User: What is the target?

Reply: A single-stranded DNA-binding protein from Enterococcus, possibly just one domain of it.

User: Here are the sequences.

Target: LWFNQYCNLRETTYMRRADLFYQLINELDNLLVNDEFMISDMFKGFVWKKVSKADRLWLGREFLNKVKNNEVKNIKIMEKTSSNKQMYKKI

Starting nanobody: QVQLQESGGGLVQAGGSLRLSCAASGSIDGIDQMGWYRQAPGKQRELVAVIFNGIPIYADSVKGRFTISRDNAKNTVYLQMDSLRPEDTAVYYCNALAKDGERTDYWGQGTQVTVSS

A model of the two together, with the target as the first chain:
């Protein structure tokens, strides 16, 4: 308990992978049908800038897999942008 | 004020199975996510699995072997651990996340899982 409090429970300094996924899934409820988005749109810019490259790649792969597997519903996979960013559409 | 009580840890041979349970009590109306982290000696605490809105996510190291589920009526989360390996040896901590704007984390006391060869 002492160790956890001191070393690893400072949520305000970074987002864990589970927190990233939670934020992403919650934000989908704010989209209107036919809204198009990429994952970075679902985060405040200053938050997204702090997310490590490894965590961004993980989140991208995890979300895409969940959409493909119908675990995240009502999202259509769209073509990537010209800068190779995966796009999605609320349906 | 939320309390989390883990159970189901213990010693098991490699290849075996364990089922962990974590029951939440207290002011539980605002608990939206529940899950499991683990910490082995000398290592940082790491994600094992969480479930939110019926959607599980897993650490890569446990995918296909562990299954998380939640009984919303009992506010209890379960971790079915199959095909256990010695590297799964750790203290497993139940975690719950409040939906409020503060995003308060709650943690259990931990339960030891030891996997012998």

Where does the nanobody sit?

Reply: On a mostly helical surface. Numbering each chain sequentially, binder Phe52, Ile55 and Ile57 in CDR2 cover a patch including target Ala18, Phe21, Tyr22 and Ile25. Binder Asp105 and Lys63 form salt bridges with target Arg16 and Glu62, respectively. All structures and outcomes here are computed, with no experimental backing. Each trial mutates the baseline, the best design so far.

User: Do Ile55Leu and Leu97Glu together reduce predicted affinity?

Reply: Yes, it seems to decrease, so neither is kept. Ile55 rests against target Phe21 and Lys66, while Leu97 in CDR3 grazes target Asp19. The variant has no reliable pose, though repulsion between Glu97 and Asp19 is a plausible cause.

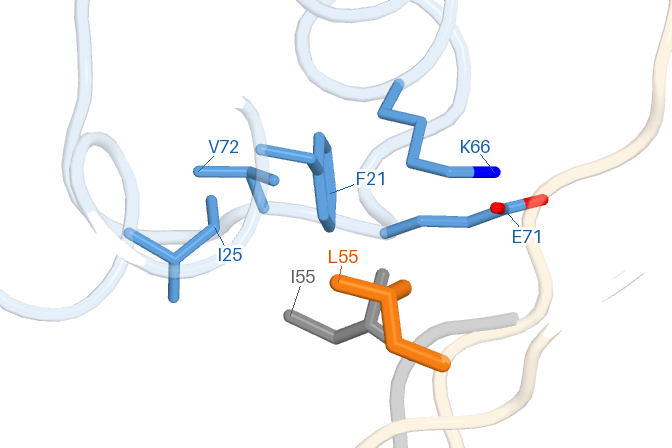
Ile55Leu near target Phe21 and Lys66, with the old side chain gray, the new one orange and target residues blue. Each close-up shows one of several predicted models, with close polar atoms joined by dashes; the text follows the consensus of the predictions, so the two can differ.

User: Classify Phe52Gln with Ile55Phe: enhancing, neutral or detrimental?

Reply: Neutral in the prediction, so the baseline stays. Gln52 keeps target Tyr22 but loses Ile25 and Asn26. In a shifted pose, Phe55 covers target Phe21, Tyr22, Ile25 and Val72, so one ring may compensate for the other.

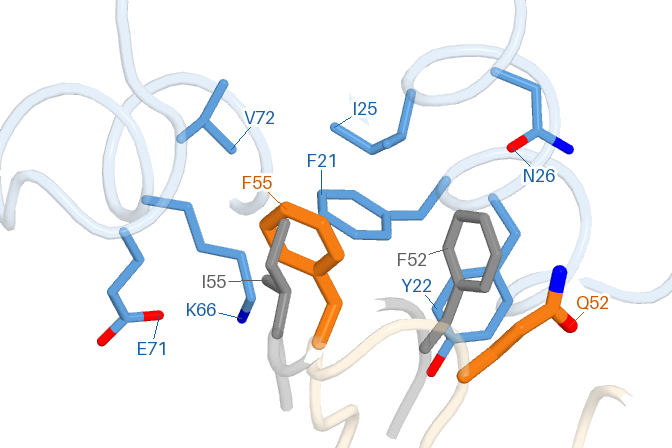
Ile55Phe and Phe52Gln near target Phe21, Tyr22 and Ile25.

User: I need a binder at least as good as the baseline. Does Phe52Tyr with Pro56Leu clear that bar?

Reply: No, it is predicted to fall short and is dropped. Phe52 lies against target Tyr22, Ile25 and Asn26, and Pro56 makes a backbone hydrogen bond to target Lys66. With no trustworthy pose for the variant, neither mutation can be singled out.

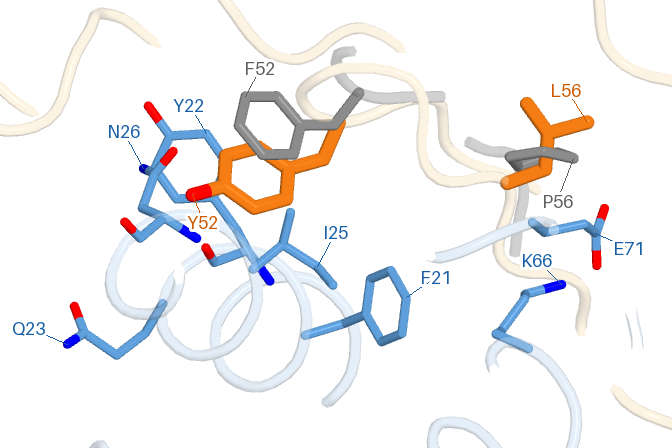
Phe52Tyr and Pro56Leu laid onto the earlier pose, near target Tyr22, Ile25 and Lys66.

User: Might Gln33Tyr be expected to bind more poorly?

Reply: No, it should bind better, and it becomes the baseline. Gln33 in CDR1 touches only target Tyr22. Tyrosine adds contact with Ala18 and hydrogen bonds to Arg16 and Asp19, so its ring and hydroxyl appear to suit this partly polar spot.

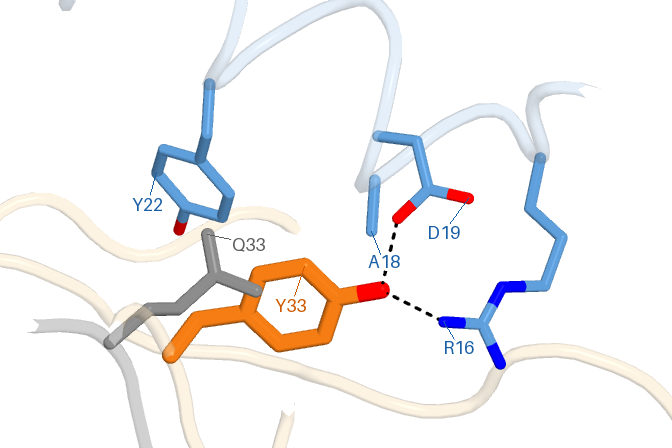
Gln33Tyr among target Arg16, Ala18, Asp19 and Tyr22.

User: With Ile55Leu alone, is binding increased, decreased or unchanged?

Reply: Predicted binding is unchanged, so Ile55 stays. Leucine keeps target Phe21 and trades Lys66 and a backbone hydrogen bond to Tyr22 for Ile25 and Glu71. This points toward Glu97 as the first trial's problem, although the baseline differs.

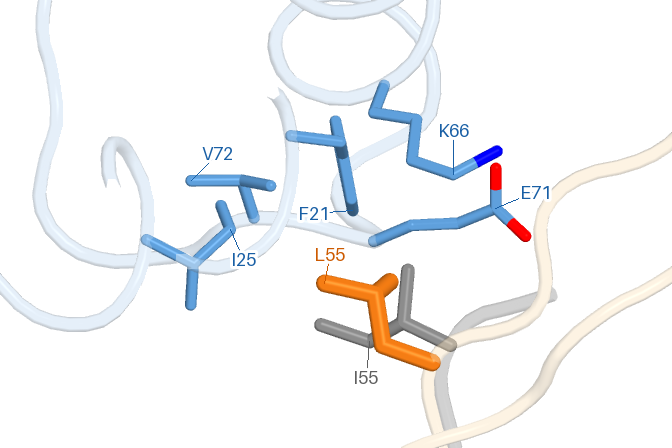
Ile55Leu near target Phe21, Ile25 and Glu71.

User: Gain, loss or no change from Val50Glu with Tyr106Ala?

Reply: A predicted loss, and both are discarded. Val50 in CDR2 sits against target Ala18 and Tyr22, whereas Glu50, in a different pose, only brushes Tyr14, Arg16 and Arg17. A charge may suit that nonpolar spot poorly. Position 106 has no steady contact either way, but could matter indirectly.

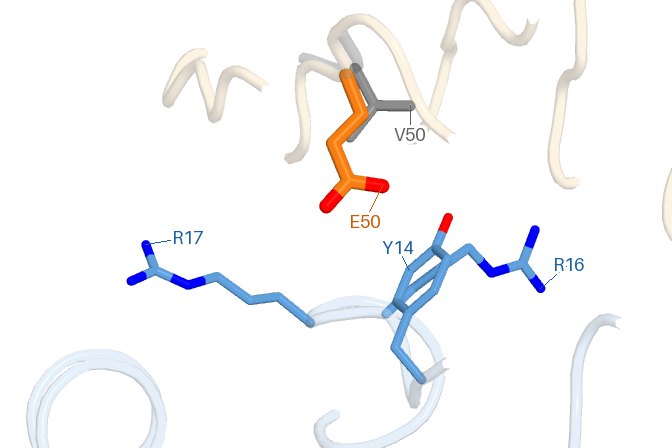
Val50Glu near target Tyr14, Arg16 and Arg17, with the old binder laid onto the new pose.

User: Do Val50Leu, Pro56Glu and Arg103Asn reduce predicted affinity?

Reply: No, it seems steady, and the baseline stands. Leu50 keeps target Ala18 but loses Tyr22, and Glu56 preserves the backbone bond to Lys66. Replacing Arg103 in CDR3 removes both a salt bridge to target Asp19 and a like charge near Arg16, effects that may cancel.

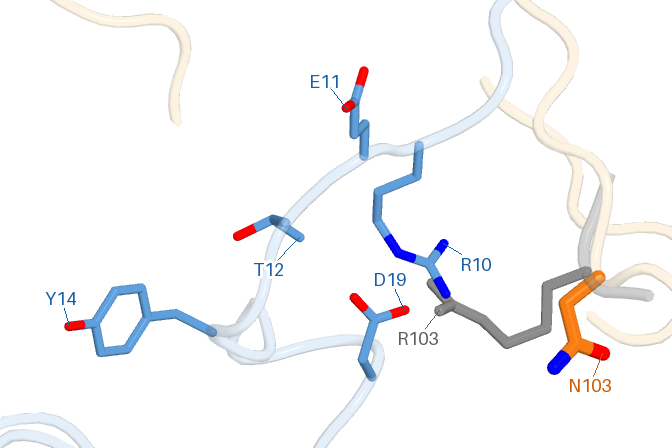
Arg103Asn near target Tyr14 and Asp19.

User: Are Asp32Tyr, Arg103Tyr and Asp105Arg together enhancing, neutral or detrimental?

Reply: Strongly detrimental in the prediction, so none is kept. Asp32 has no steady contact in this baseline, but Arg103 pairs with target Asp19 and Asp105 with target Arg16. The variant finds no convincing pose. Removing both bridges and facing Arg16 with another positive charge could explain that.

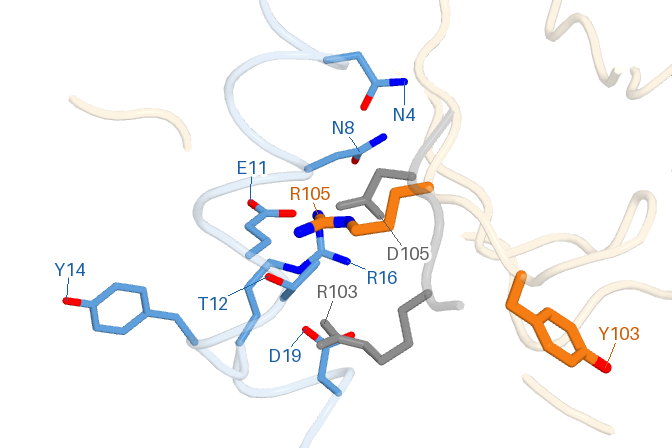
Asp105Arg and Arg103Tyr laid onto the earlier pose, near target Glu11, Arg16 and Asp19.

User: Does Pro56Thr at least match the baseline?

Reply: Yes, it is predicted to surpass it and is adopted. The backbone bond to target Lys66 persists while the pose shifts: binder Phe52 gains target Phe21, Ile55 gains Ile25, and Asn95 replaces Tyr33 in bonding to Arg16. Removing proline's constraint may let CDR2 settle more snugly.

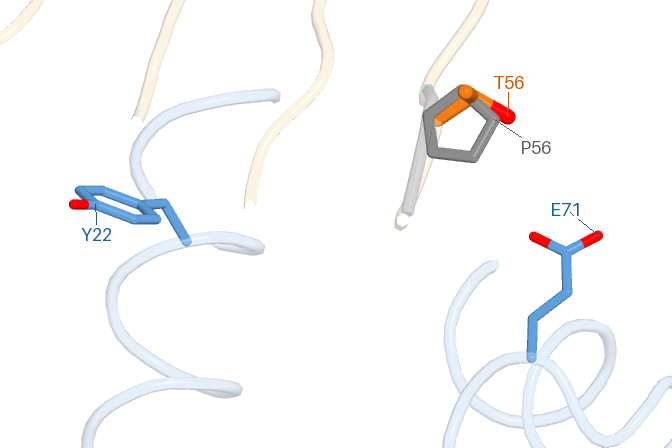
Pro56Thr with target Tyr22 and Glu71.

User: Might Lys99Phe be expected to bind more poorly?

Reply: No, binding should be similar, so Lys99 remains. Phenylalanine turns a glancing CDR3 contact with target Tyr22 into real packing, but binder Asp32 loses its hold on that tyrosine, perhaps offsetting the gain.

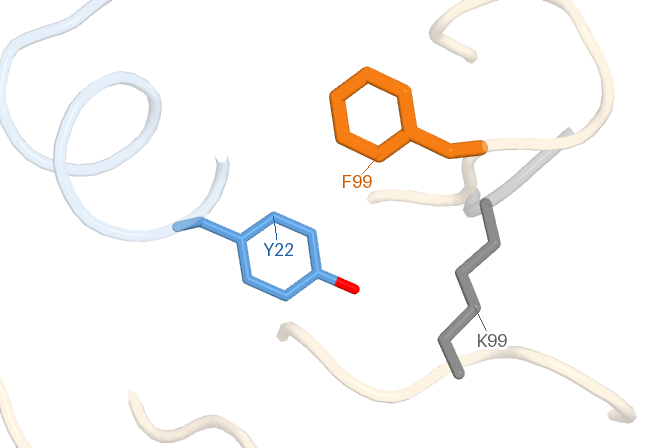
Lys99Phe beside target Tyr22.

User: Does Tyr33Pro leave binding increased, decreased or unchanged?

Reply: Sharply decreased, by prediction, so Tyr33 stays. Proline keeps target Tyr22 but gives up Ala18 and the hydrogen bond to Asp19. As the pose shifts, binder Asp32 retains only a backbone bond to Tyr22. Little seems to replace the lost contacts.

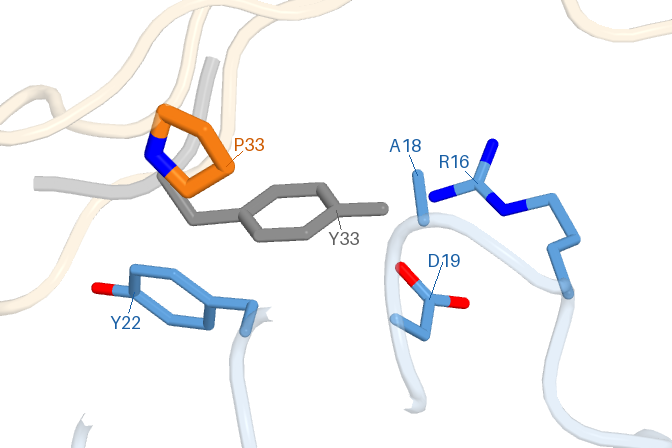
Tyr33Pro near target Ala18, Asp19 and Tyr22.

User: Gain, loss or no change from Asp105Glu?

Reply: No predicted change, and it is not kept. Aspartate bridges target Arg10 and Arg16, glutamate only Arg16. Binder Thr56 gains hydrogen bonding to target Glu71 while Asn95 loses its bond to Arg16. Either acid appears to serve.

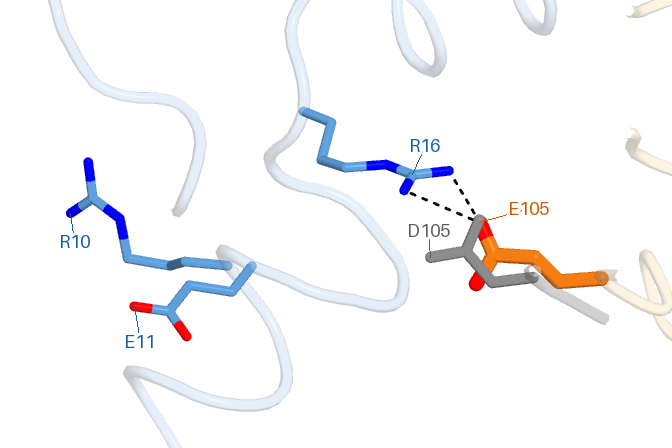
Asp105Glu near target Arg10 and Arg16.

User: Do Ile28Thr, Tyr33Pro and Asn53Lys reduce predicted affinity?

Reply: No, it seems to increase, and all three enter the baseline. Asn53 in CDR2 only skims target Asn26, whereas Lys53 forms a salt bridge with Asp29. Pro33 again loses Ala18 and Asp19, but the shifted pose brings it and Phe52 against target Phe3, and Ile55 against Val72. Position 28 has no steady contact. Since proline alone fares badly, its partners probably make the difference, most plausibly Lys53, though it is not tested separately.

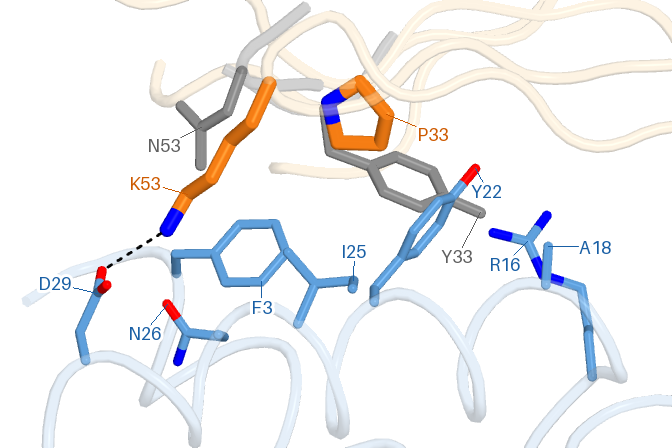
Tyr33Pro and Asn53Lys near target Phe3, Tyr22 and Asp29.

User: Is Asp100Ala with Asp105Glu enhancing, neutral or detrimental?

Reply: Enhancing, as modelled, and both are carried forward. Position 100 makes no steady contact before or after, Glu105 keeps the bridge to target Arg16, and binder Pro33 loses target Phe3. These contacts do not explain the gain.

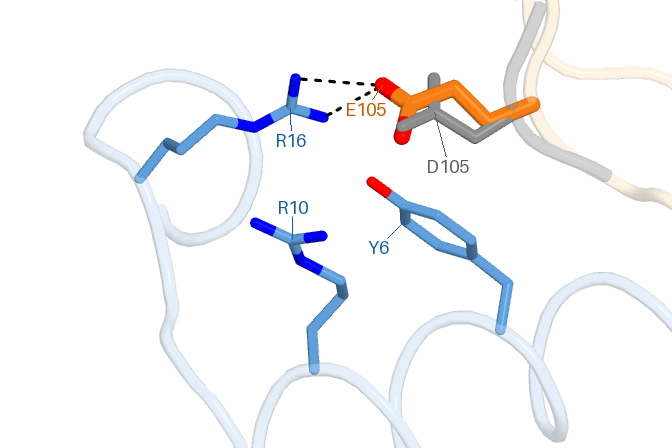
Asp105Glu near target Tyr6, Arg10 and Arg16.

User: Does the variant with Val50Ser, Phe52Ile and Ile55Thr hold up to the baseline?

Reply: No, it is predicted to fall far short and is set aside. Ser50 loses target Tyr22. Ile52 exchanges Phe3 and Ile25 for Ala18 and Phe21, and Thr55 loses Ile25, Glu71 and Val72. CDR3 also leaves target Trp2. Smaller or more polar side chains together probably cover this hydrophobic surface poorly.

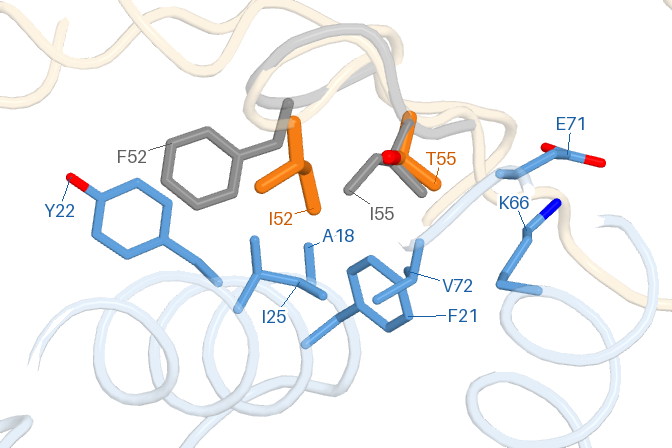
Ile55Thr and Phe52Ile near target Phe21, Tyr22, Ile25 and Val72.

User: Might Ile55Leu be expected to bind more poorly on this baseline?

Reply: No, it should bind better, and it is kept. Leucine retains target Phe21, Ile25, Glu71 and Val72 and releases Lys66, while binder Pro33 regains target Phe3. The same mutation is neutral earlier, so leucine's branching may fit better only in the shifted pose.

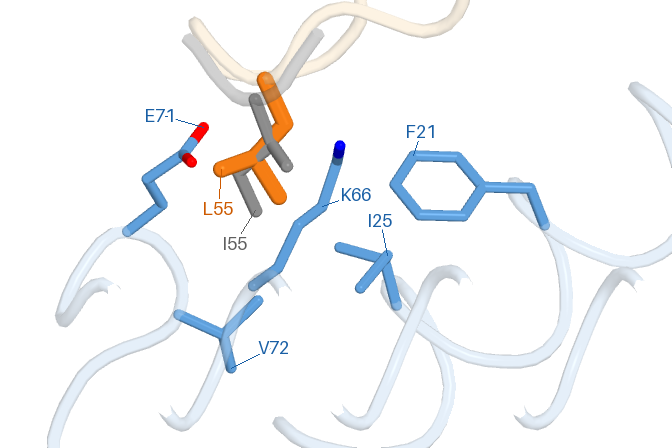
Ile55Leu among target Phe21, Ile25, Glu71 and Val72.

User: Which design is best overall?

Reply: That last one, predicted to bind far better than the start, with a confidently modelled interface. It carries Ile28Thr, Gln33Pro, Asn53Lys, Ile55Leu, Pro56Thr, Asp100Ala and Asp105Glu.

Final sequence: QVQLQESGGGLVQAGGSLRLSCAASGSTDGIDPMGWYRQAPGKQRELVAVIFKGLTIYADSVKGRFTISRDNAKNTVYLQMDSLRPEDTAVYYCNALAKAGERTEYWGQGTQVTVSS

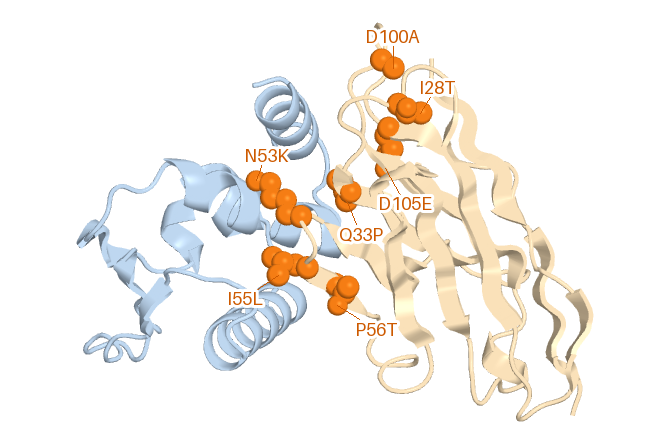
The final complex, target pale blue and binder pale orange, with side chains that differ from the start as orange spheres.

User: What does this target want from a binder?

Reply: The predictions favor a hydrophobic CDR2 core: binder Val50, Phe52, Leu55 and Ile57 covering target Phe3, Phe21, Tyr22, Ile25, Trp58 and Val72. Binder Leu97 adds contact with target Phe3, Tyr6 and Tyr22, and Lys99 and Thr104 meet Trp2. Threonine is favored over proline at 56, keeping the backbone bond to target Lys66.

Around that core they favor complementary charges: an acid at binder 105 for target Arg16, and lysines at 53 and 63 for Asp29 and Glu62, respectively. Position 33 depends on context: tyrosine helps in the early pose, and proline succeeds only alongside Thr28 and Lys53.

They disfavor shrinking 50, 52 and 55 together. Acids at 50 or 97 and arginine at 105 also look best avoided, though each appears only in combination with other mutations.